Redesigning a minibinder for a phage DNA-binding protein, one mutant at a time

The target is a DNA-binding protein from an unclassified member of the Caudoviricetes, and the sequence shown may be one domain of it: MAQKHTPTKAGNNLNQMRIMAGHTQQSLADAAGVSQKTISAIETGRIPFPTIQTAFSLAQALDCEPDDFMEFTFKKKPKTSTKLSSLKKKLSK
The binder is a 93-residue minibinder, and this is the starting design, the first incumbent: PSEAQLVYNYLLSQGDPSIVAKYVNKFFIRYQPYAHKKRNGEPVSDKEFQNELLKIAKEMKKEIPSKELQLNIAYFFYDYFDDNFKVLIDYFQ

Predicted complex (target, then binder):
């Protein structure tokens, strides 16, 4: 059997934050609107990089930053269209 | 929800959500291994990464004909992810 998983930022952080929040894999899956299989795959490293929607959903459910499940930290350079810039300003209030 | 998540949700509402999610995730997932190497001090090729982004952009243009949506997706990545995504702005404008 090949390596069960390669250690990933997403997998390590997800496991720790889930346990600290008092969640089973299934209860977090319910709260985040993802499958338990997806959470297990991320934690074991079978999915090294979650989809953007999964990362956002987990961050909201765990009340943490989506960057915790990504290989980068979001930039904050507002060179967006008027709509995107307006939405960003509203959120920053 | 984070600022980036709200912008992502706006993009989904601006087009066909399944098609927008498809291409946002193609860019997002392709970025992760580049970002991982860069964060860990491993050598990266910006030109090779930009060429891969442009391959995805060509596919996206066929399925997302709205220039406004194309540019909004490009600005989402340029503003929040990495300066290399400027090639998408140049391609779609």
């Amino acid at each position: 059997m090949a390596q069960k998983h390669t250690p990933t930022k997403a997998g390590n952080n997800l496991n720790q934050m889930r346990i600290m929040a008092g969640h089973t894999q299934q209860s977090l899956a319910d709260a985040a609107g993802v499958s338990q299989k997806t959470i297990s795959a991320i934690e074991t490293g079978r999915i090294p990089f979650p989809t953007i929607q999964t990362a956002f959903s987990l961050a909201q459910a765990l009340d943490c930053e989506p960057d915790d499940f990504m290989e980068f930290t979001f930039k904050k350079k507002p060179k967006t269209s008027t709509k995107l810039s307006s939405l960003k300003k509203k959120l920053s209030k | 929800p984070s600022e980036a998540q709200l912008v992502y949700n706006y993009l989904l509402s601006q087009g066909d959500p399944s098609i927008v999610a498809k291409y946002v995730n193609k860019f997002f997932i392709r970025y992760q291994p580049y970002a991982h190497k860069k964060r860990n001090g491993e050598p990266v090729s910006d030109k090779e990464f930009q060429n891969e982004l442009l391959k995805i952009a060509k596919e996206m243009k066929k399925e997302i004909p709205s220039k406004e949506l194309q540019l909004n997706i490009a600005y989402f990545f340029y503003d929040y992810f990495d300066d290399n995504f400027k090639v998408l702005i140049d391609y779609f404008q």
Every structure and every effect described here is computed by a structure prediction model, not measured, and real binding may differ.

1. Q: The first mutant carries two changes in the binder's helix 2, F28L and Q32L. Both put leucine where the incumbent has an aromatic ring or a polar amide. How does the pair fare?
A: The modelled interaction gets weaker, and the starting design remains the incumbent. Binder F28 lies against the target's T51, I52, M70 and F72, whereas L28 keeps only I52. Binder Q32 touches the target's F49 and F72 and hydrogen-bonds to the backbone of E71. L32 still touches F49 and F72, and adds M70, but leucine cannot make that hydrogen bond. Either loss could matter, and this mutant cannot separate them.

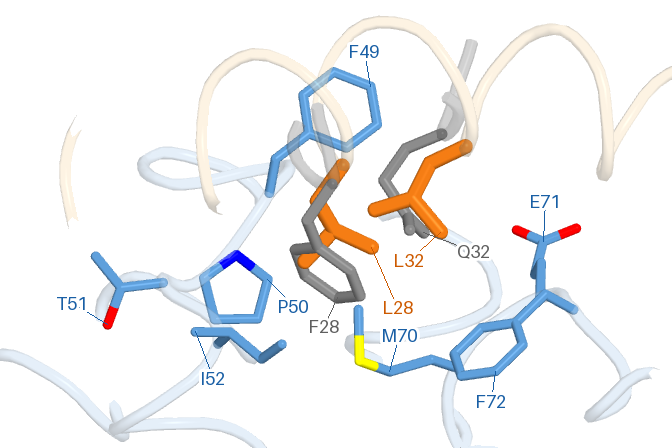
F28L and Q32L in close-up, with the old side chains gray, the new ones orange and the target's residues, among them F49, I52, M70, E71 and F72, in blue. Each close-up shows one of several predicted models, with close polar atoms joined by dashes; the discussion ignores those that don't recur across predictions.

2. Q: S2 sits in the loop ahead of the binder's helix 1. What does S2T do, adding one methyl group and keeping the hydroxyl?
A: This change is predicted to be tolerated, with no real difference, so the incumbent stays. S2 rests against the target's P66, and T2 does the same. The two side chains are alike in size and polarity, which probably explains the flat result.

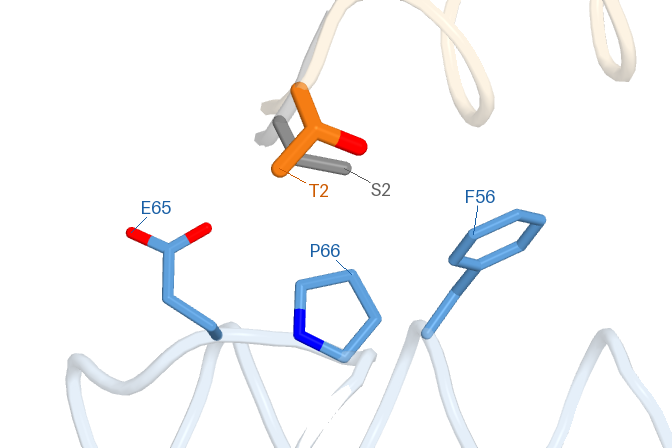
S2T in close-up, beside the target's F56, E65 and P66.

3. Q: Back in helix 2, the mutant Q32R swaps a neutral amide for a longer, positively charged side chain. Does the added reach help?
A: It brings a predicted loss, and the starting design is kept. Q32's contacts with the target's F49 and F72 and its hydrogen bond to the backbone of E71 give way to a new set: R32 touches F49 and hydrogen-bonds to the backbone of F49 and P50. Nearby, binder I29 and P33 no longer meet F49, and binder A35 no longer meets E71. The new hydrogen bonds apparently do not make up for the contacts given up.

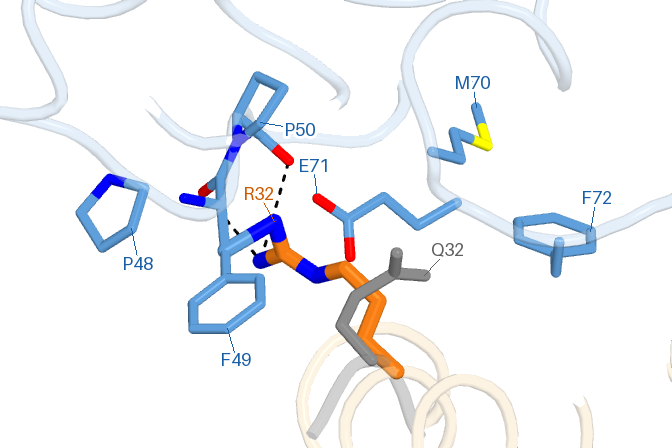
Q32R in close-up, with the target's F49, P50, E71 and F72 among the residues drawn.

4. Q: What if the same position takes the largest side chain of all, in Q32W?
A: The modelled interaction is again weaker than the incumbent's, which stays in place. W32 covers more of the target than Q32 does, lying against A10, F49, M70, E71 and F72, and binder R39 gains a hydrogen bond to the backbone of F72. Yet Q32's hydrogen bond to the backbone of E71 is gone, and binder I29, A35 and H36 each lose a packing contact. Extra aromatic surface seems a poor trade for the amide here.

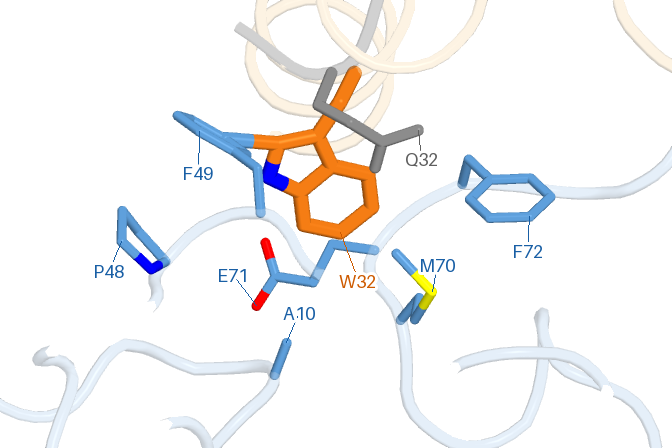
Q32W in close-up, with the target's A10, F49, M70, E71 and F72 among the residues drawn.

5. Q: F28 sits in the middle of helix 2. The mutant F28Y keeps the aromatic ring and adds a hydroxyl. Is that small addition noticed?
A: It is predicted to be advantageous, and F28Y becomes the new incumbent. The contacts do not show why: Y28 meets the same target residues as F28 did, T51, I52, M70 and F72, while binder V24 loses its touch on I52. The hydroxyl is the only chemical difference, so the gain presumably traces to it, though no new hydrogen bond is modelled here.

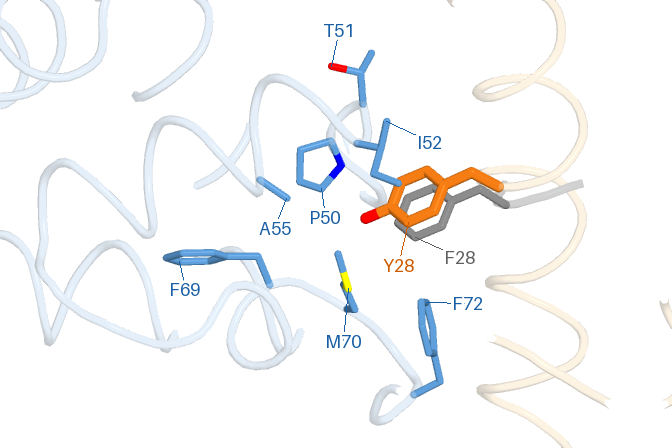
F28Y in close-up, with the target's T51, I52, M70 and F72 among the residues drawn.

6. Q: The next mutant makes two changes in helix 1, A4W and Y8G. One builds up a small side chain and the other strips a large one away. What is the net effect?
A: The pair is predicted to be severely damaging, and the F28Y design stays the incumbent. A4 touches the target's F74; W4 reaches F56, P66 and M70 as well. Y8 lies against I52, Q53 and F56, but G8 has no side chain and scarcely meets F56. Losing the tyrosine ring is a likely contributor, though the bulky W4 may also do harm, and the two were not tried apart.

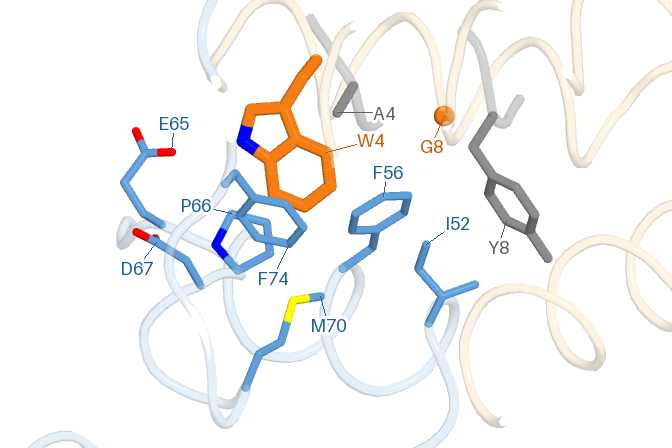
A4W and Y8G in close-up, with the target's I52, F56, P66, M70 and F74 among the residues drawn.

7. Q: A4 changes again, this time modestly, in a mutant that joins A4V in helix 1 with Y75N in helix 4. Does the prediction shift?
A: It hardly moves, and the incumbent is kept. V4 holds A4's contact with the target's F74 and adds F56, as a slightly larger greasy side chain might. Y75 touches the target's S81 and L84, whereas N75 has no lasting contact. The pair is tolerated together, but a small gain from one change could be hiding a small loss from the other.

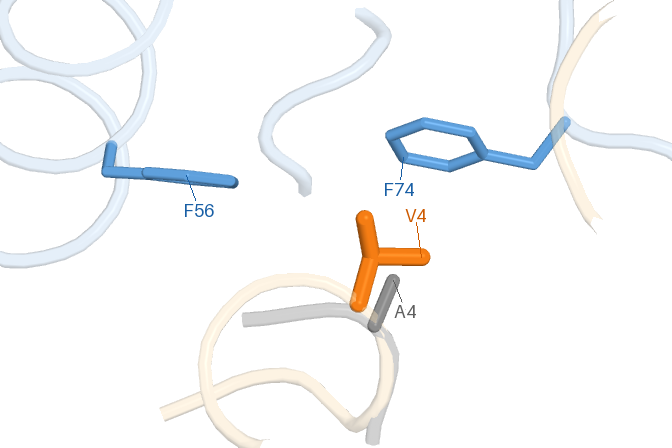
A4V in close-up, beside the target's F56 and F74.

8. Q: Position 32 comes up once more with Q32V, which is smaller than glutamine and has no polar group. What happens?
A: A large predicted loss follows, and the incumbent survives. V32 touches the target's F49 and E71, but Q32's contact with F72 and its hydrogen bond to the backbone of E71 both disappear. Binder A4, V24 and F81 pick up contacts elsewhere, without rescuing the mutant. Leucine, arginine, tryptophan and valine all lose that E71 hydrogen bond, and every mutant carrying one of them fares worse, so the bond is the likeliest common thread.

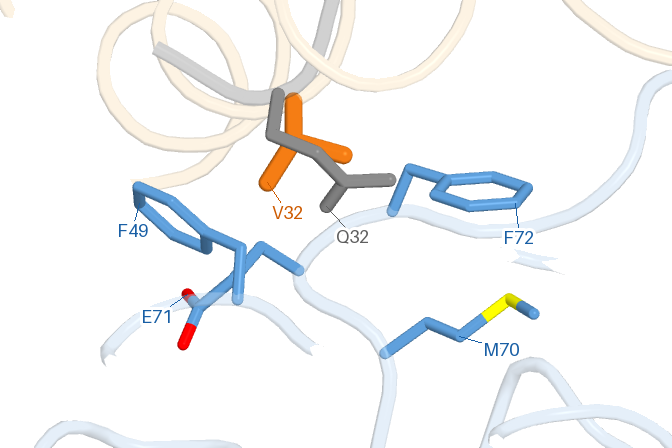
Q32V in close-up, beside the target's F49, M70, E71 and F72.

9. Q: This mutant places two tryptophans far apart: Q5W in helix 1 and D79W in helix 4. Can the interface take them?
A: The double change is predicted to be severely damaging, so the incumbent is unchanged. Q5 in the starting design lies against the target's F56 and hydrogen-bonds to Q60, while D79 makes only slight contact around K75 and L84. With the changes, the model cannot place either tryptophan with confidence, so its picture of their contacts says little. Replacing a polar and an acidic side chain with two bulky rings may be the trouble, but which one matters more is unknown.

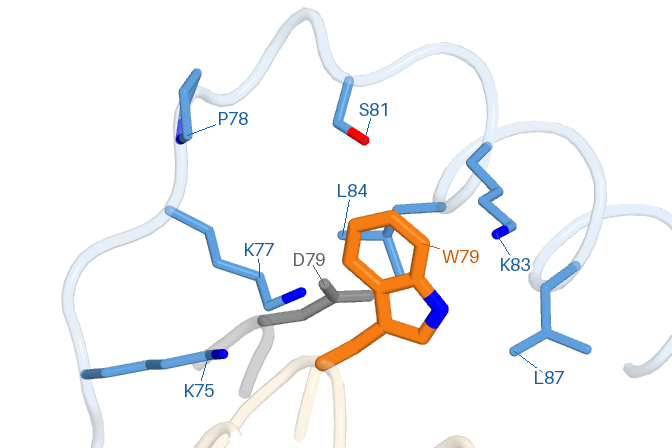
D79W in close-up, with the target's K75, P78, S81 and L84 among the residues drawn.

10. Q: A35 lies in helix 2. What does A35S do, adding a single hydroxyl to a very small side chain?
A: The modelled interaction gets weaker, and the incumbent stays. On paper the new contacts look good: A35 merely touches the target's E71, while S35 hydrogen-bonds to the backbone of E71 and also meets F72. Binder N25 loses T51 and binder P33 loses F49, but binder A4, Y10 and V24 gain contacts. These mixed changes do not explain the result, a reminder that an added hydrogen bond is no guarantee.

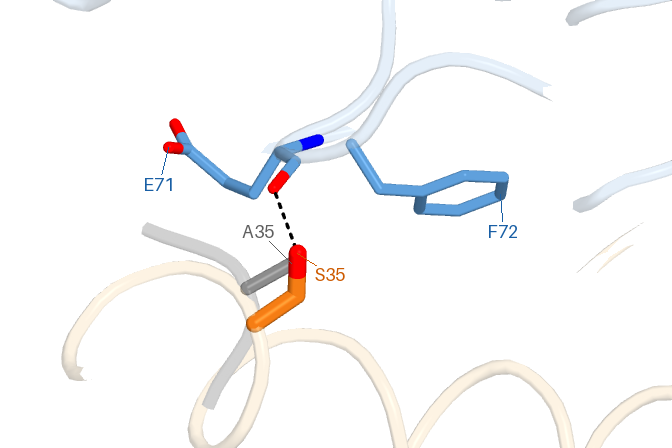
A35S in close-up, beside the target's E71 and F72.

11. Q: One residue further along helix 2, H36R replaces a histidine, which is mostly neutral, with a firmly positive arginine. Is the charge welcome?
A: A predicted gain results, and this mutant, carrying F28Y and H36R, becomes the incumbent. H36 touches and hydrogen-bonds to the target's E71. R36 is not modelled with that hydrogen bond, but it stays against E71 and also reaches F49. A positive charge beside the negative E71 is a plausible reason for the improvement.

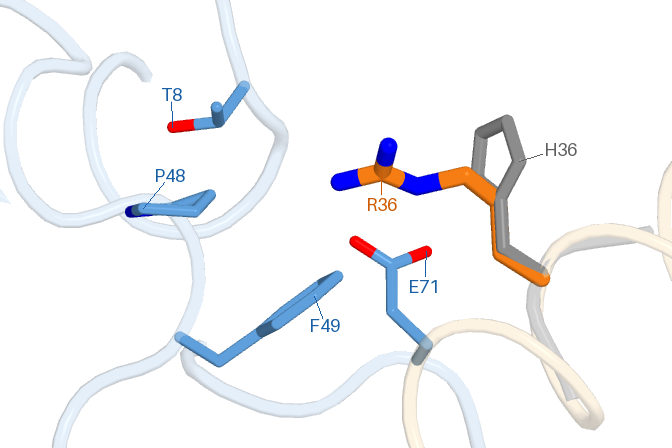
H36R in close-up, with the target's F49 and E71 among the residues drawn.

12. Q: Y10 sits in helix 1. What does Y10F show about the tyrosine's hydroxyl?
A: Its removal is predicted to be tolerated, with no clear change, and the incumbent stays. Y10 touches the target's L87 and L91, and F10 keeps only L91. Both partners are greasy leucines, so the ring probably matters more here than the hydroxyl.

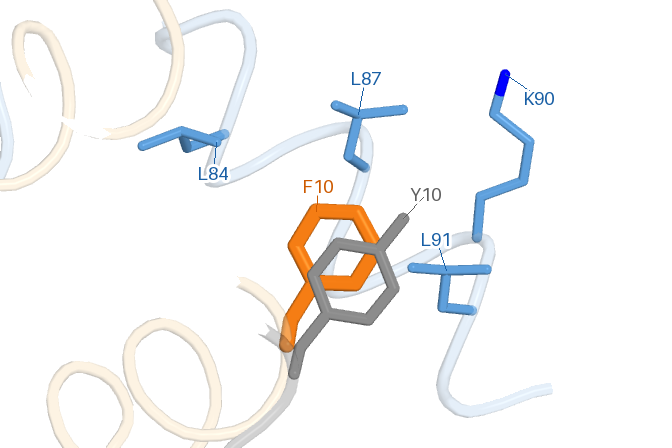
Y10F in close-up, with the target's L87 and L91 among the residues drawn.

13. Q: Two acidic residues in helix 4 trade lengths in the next mutant, E68D and D79E. Does shortening one and lengthening the other matter?
A: The prediction stays level, and so does the incumbent. Position 68 has no lasting target contact with either residue. D79 only grazes the target's K75 and L84, while E79 lies against P78 and L84 and hydrogen-bonds to S81. Both changes preserve the negative charge, which may be why the pair is neutral.

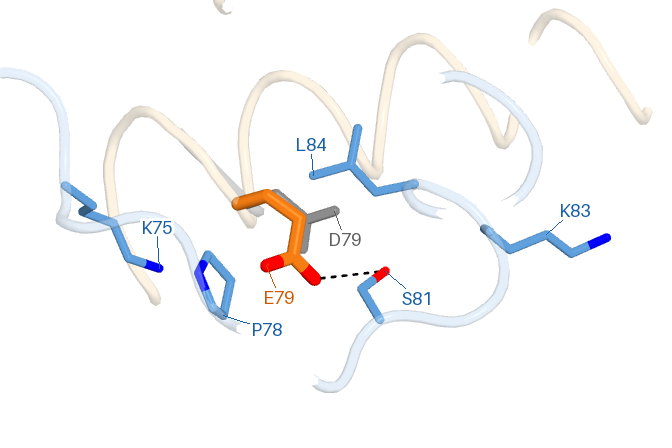
D79E in close-up, with the target's P78, S81 and L84 among the residues drawn.

14. Q: P33 is in helix 2. Is P33I, a swap between two nonpolar side chains, noticed?
A: Barely, if at all: the change is predicted to be tolerated and the incumbent is retained. Both P33 and I33 rest against the target's F49. Binder I29 gains F49, Q32 gains M70, and R36 gains a hydrogen bond to the backbone of P48, yet none of this lifts the prediction. A nonpolar contact with F49 seems to be enough at this position.

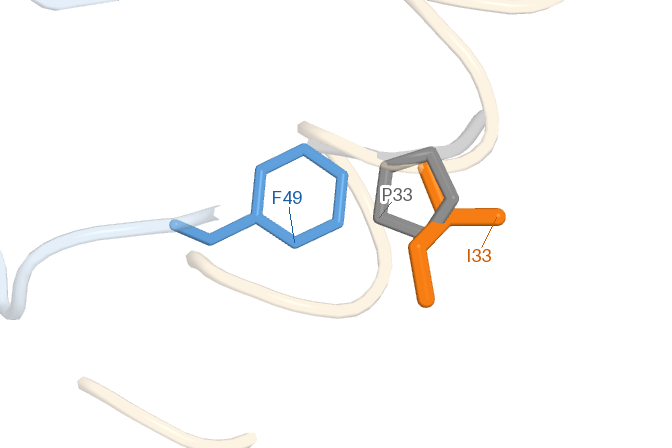
P33I in close-up, beside the target's F49.

15. Q: The arginine now at position 36 can be tested against the other long, positive side chain. How does R36K compare?
A: The two come out about even, so the incumbent keeps its arginine. K36 holds the contact with the target's E71 but gives up F49, which binder I29 picks up instead. Since the positive charge is common to both, it is probably what counts, rather than arginine's particular shape.

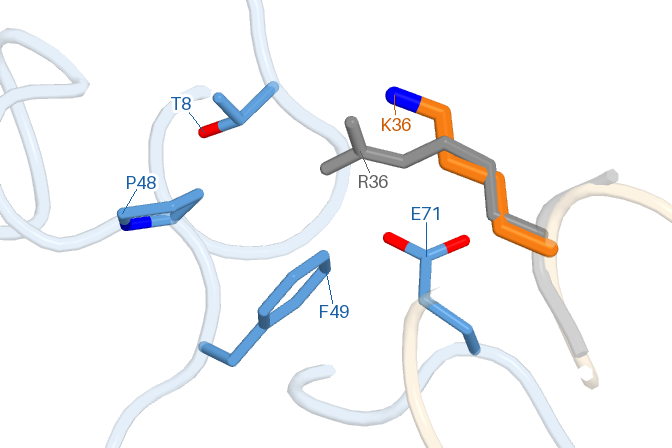
R36K in close-up, with the target's F49 and E71 among the residues drawn.

16. Q: E3 is near the start of helix 1. Does E3D, one carbon shorter with the same charge, change the picture?
A: No clear difference is predicted, and the incumbent stands. E3 lies against the target's K88 and forms a salt bridge with it, and D3 does both as well. The negative charge opposite a lysine is preserved, which fits the neutral result.

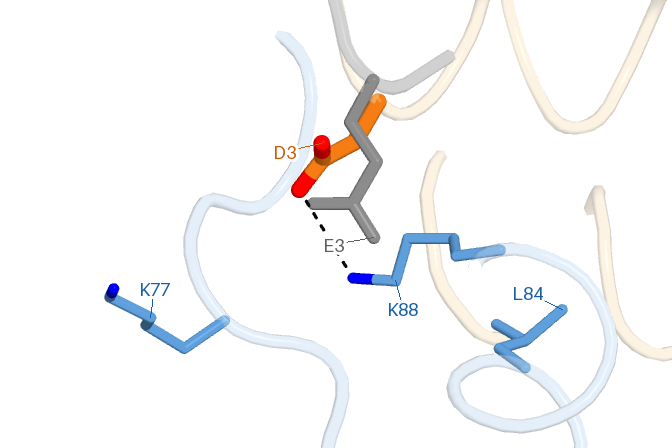
E3D in close-up, beside the target's K77, L84 and K88.

17. Q: The next mutant pairs L12Q in helix 1 with Y80A in helix 4. One makes a greasy residue polar, and the other removes a large ring. Where does that leave the design?
A: The modelled interaction gets stronger, and this mutant replaces the incumbent. Neither L12 nor Q12 has a lasting target contact, so any effect there would be indirect. Y80 pairs backbone to backbone with the target's K75, and A80 keeps that pairing, which needs no particular side chain, while also touching F74. Binder Y8 gains a hydrogen bond to Q53, but N25, P33 and A35 each lose a contact. The gain belongs to the pair, and the contacts do not settle which change brings it.

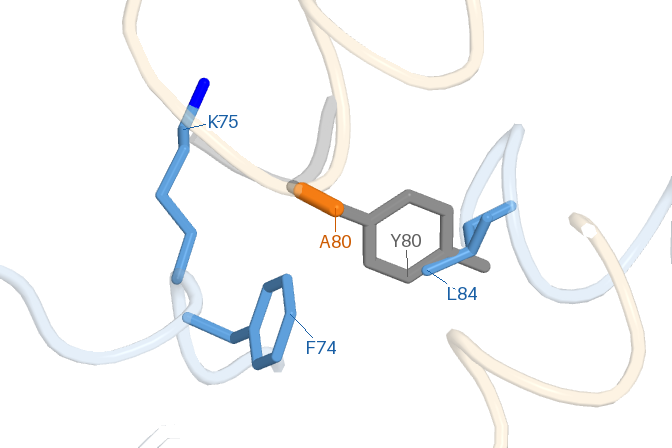
Y80A in close-up, beside the target's F74, K75 and L84.

The last incumbent is the overall best. It carries F28Y, H36R, L12Q and Y80A, and is predicted to interact far more strongly than the starting design: PSEAQLVYNYLQSQGDPSIVAKYVNKFYIRYQPYARKKRNGEPVSDKEFQNELLKIAKEMKKEIPSKELQLNIAYFFYDAFDDNFKVLIDYFQ

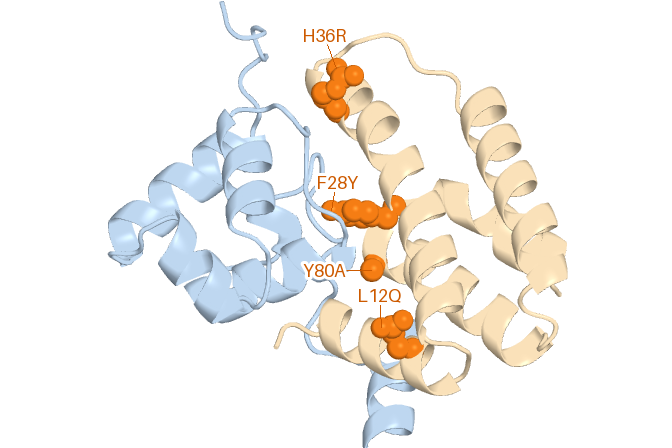
The whole final complex, with the target in pale blue, the binder in pale orange and the side chains that differ from the start as orange spheres.

What does this target want from a binder? The predictions favor a helix 2 that meets the greasy patch of F49, I52, M70 and F72 while also satisfying the polar and charged features of E71. At position 28 they favor tyrosine over phenylalanine; leucine was tried only alongside Q32L. In the final model Y28 also hydrogen-bonds to the backbone of P50. Position 32 is best left as glutamine, since every replacement tried there coincides with a loss. Position 36 favors a positive charge near E71, from arginine or lysine, and R39 forms a salt bridge with the same residue. Position 35 favors alanine over serine, for reasons the contacts leave open.

Helix 1 supplies nonpolar and aromatic contacts. Y8 meets I52, Q53 and F56, and an aromatic ring at position 10 suits L91. An acidic residue at position 3 suits K88. In helix 4, the backbone at position 80 pairs with K75, and alanine is acceptable there, at least together with L12Q. D83 adds a salt bridge to K75.

The predictions advise against giving up the glutamine at 32, even for a larger contact surface. They also counsel caution about the pairs A4W with Y8G and Q5W with D79W, whose separate effects remain unknown. Conservative swaps at positions 2, 3, 10 and 33 look neutral, which makes them reasonable places to vary the sequence, but not obvious places to seek improvement.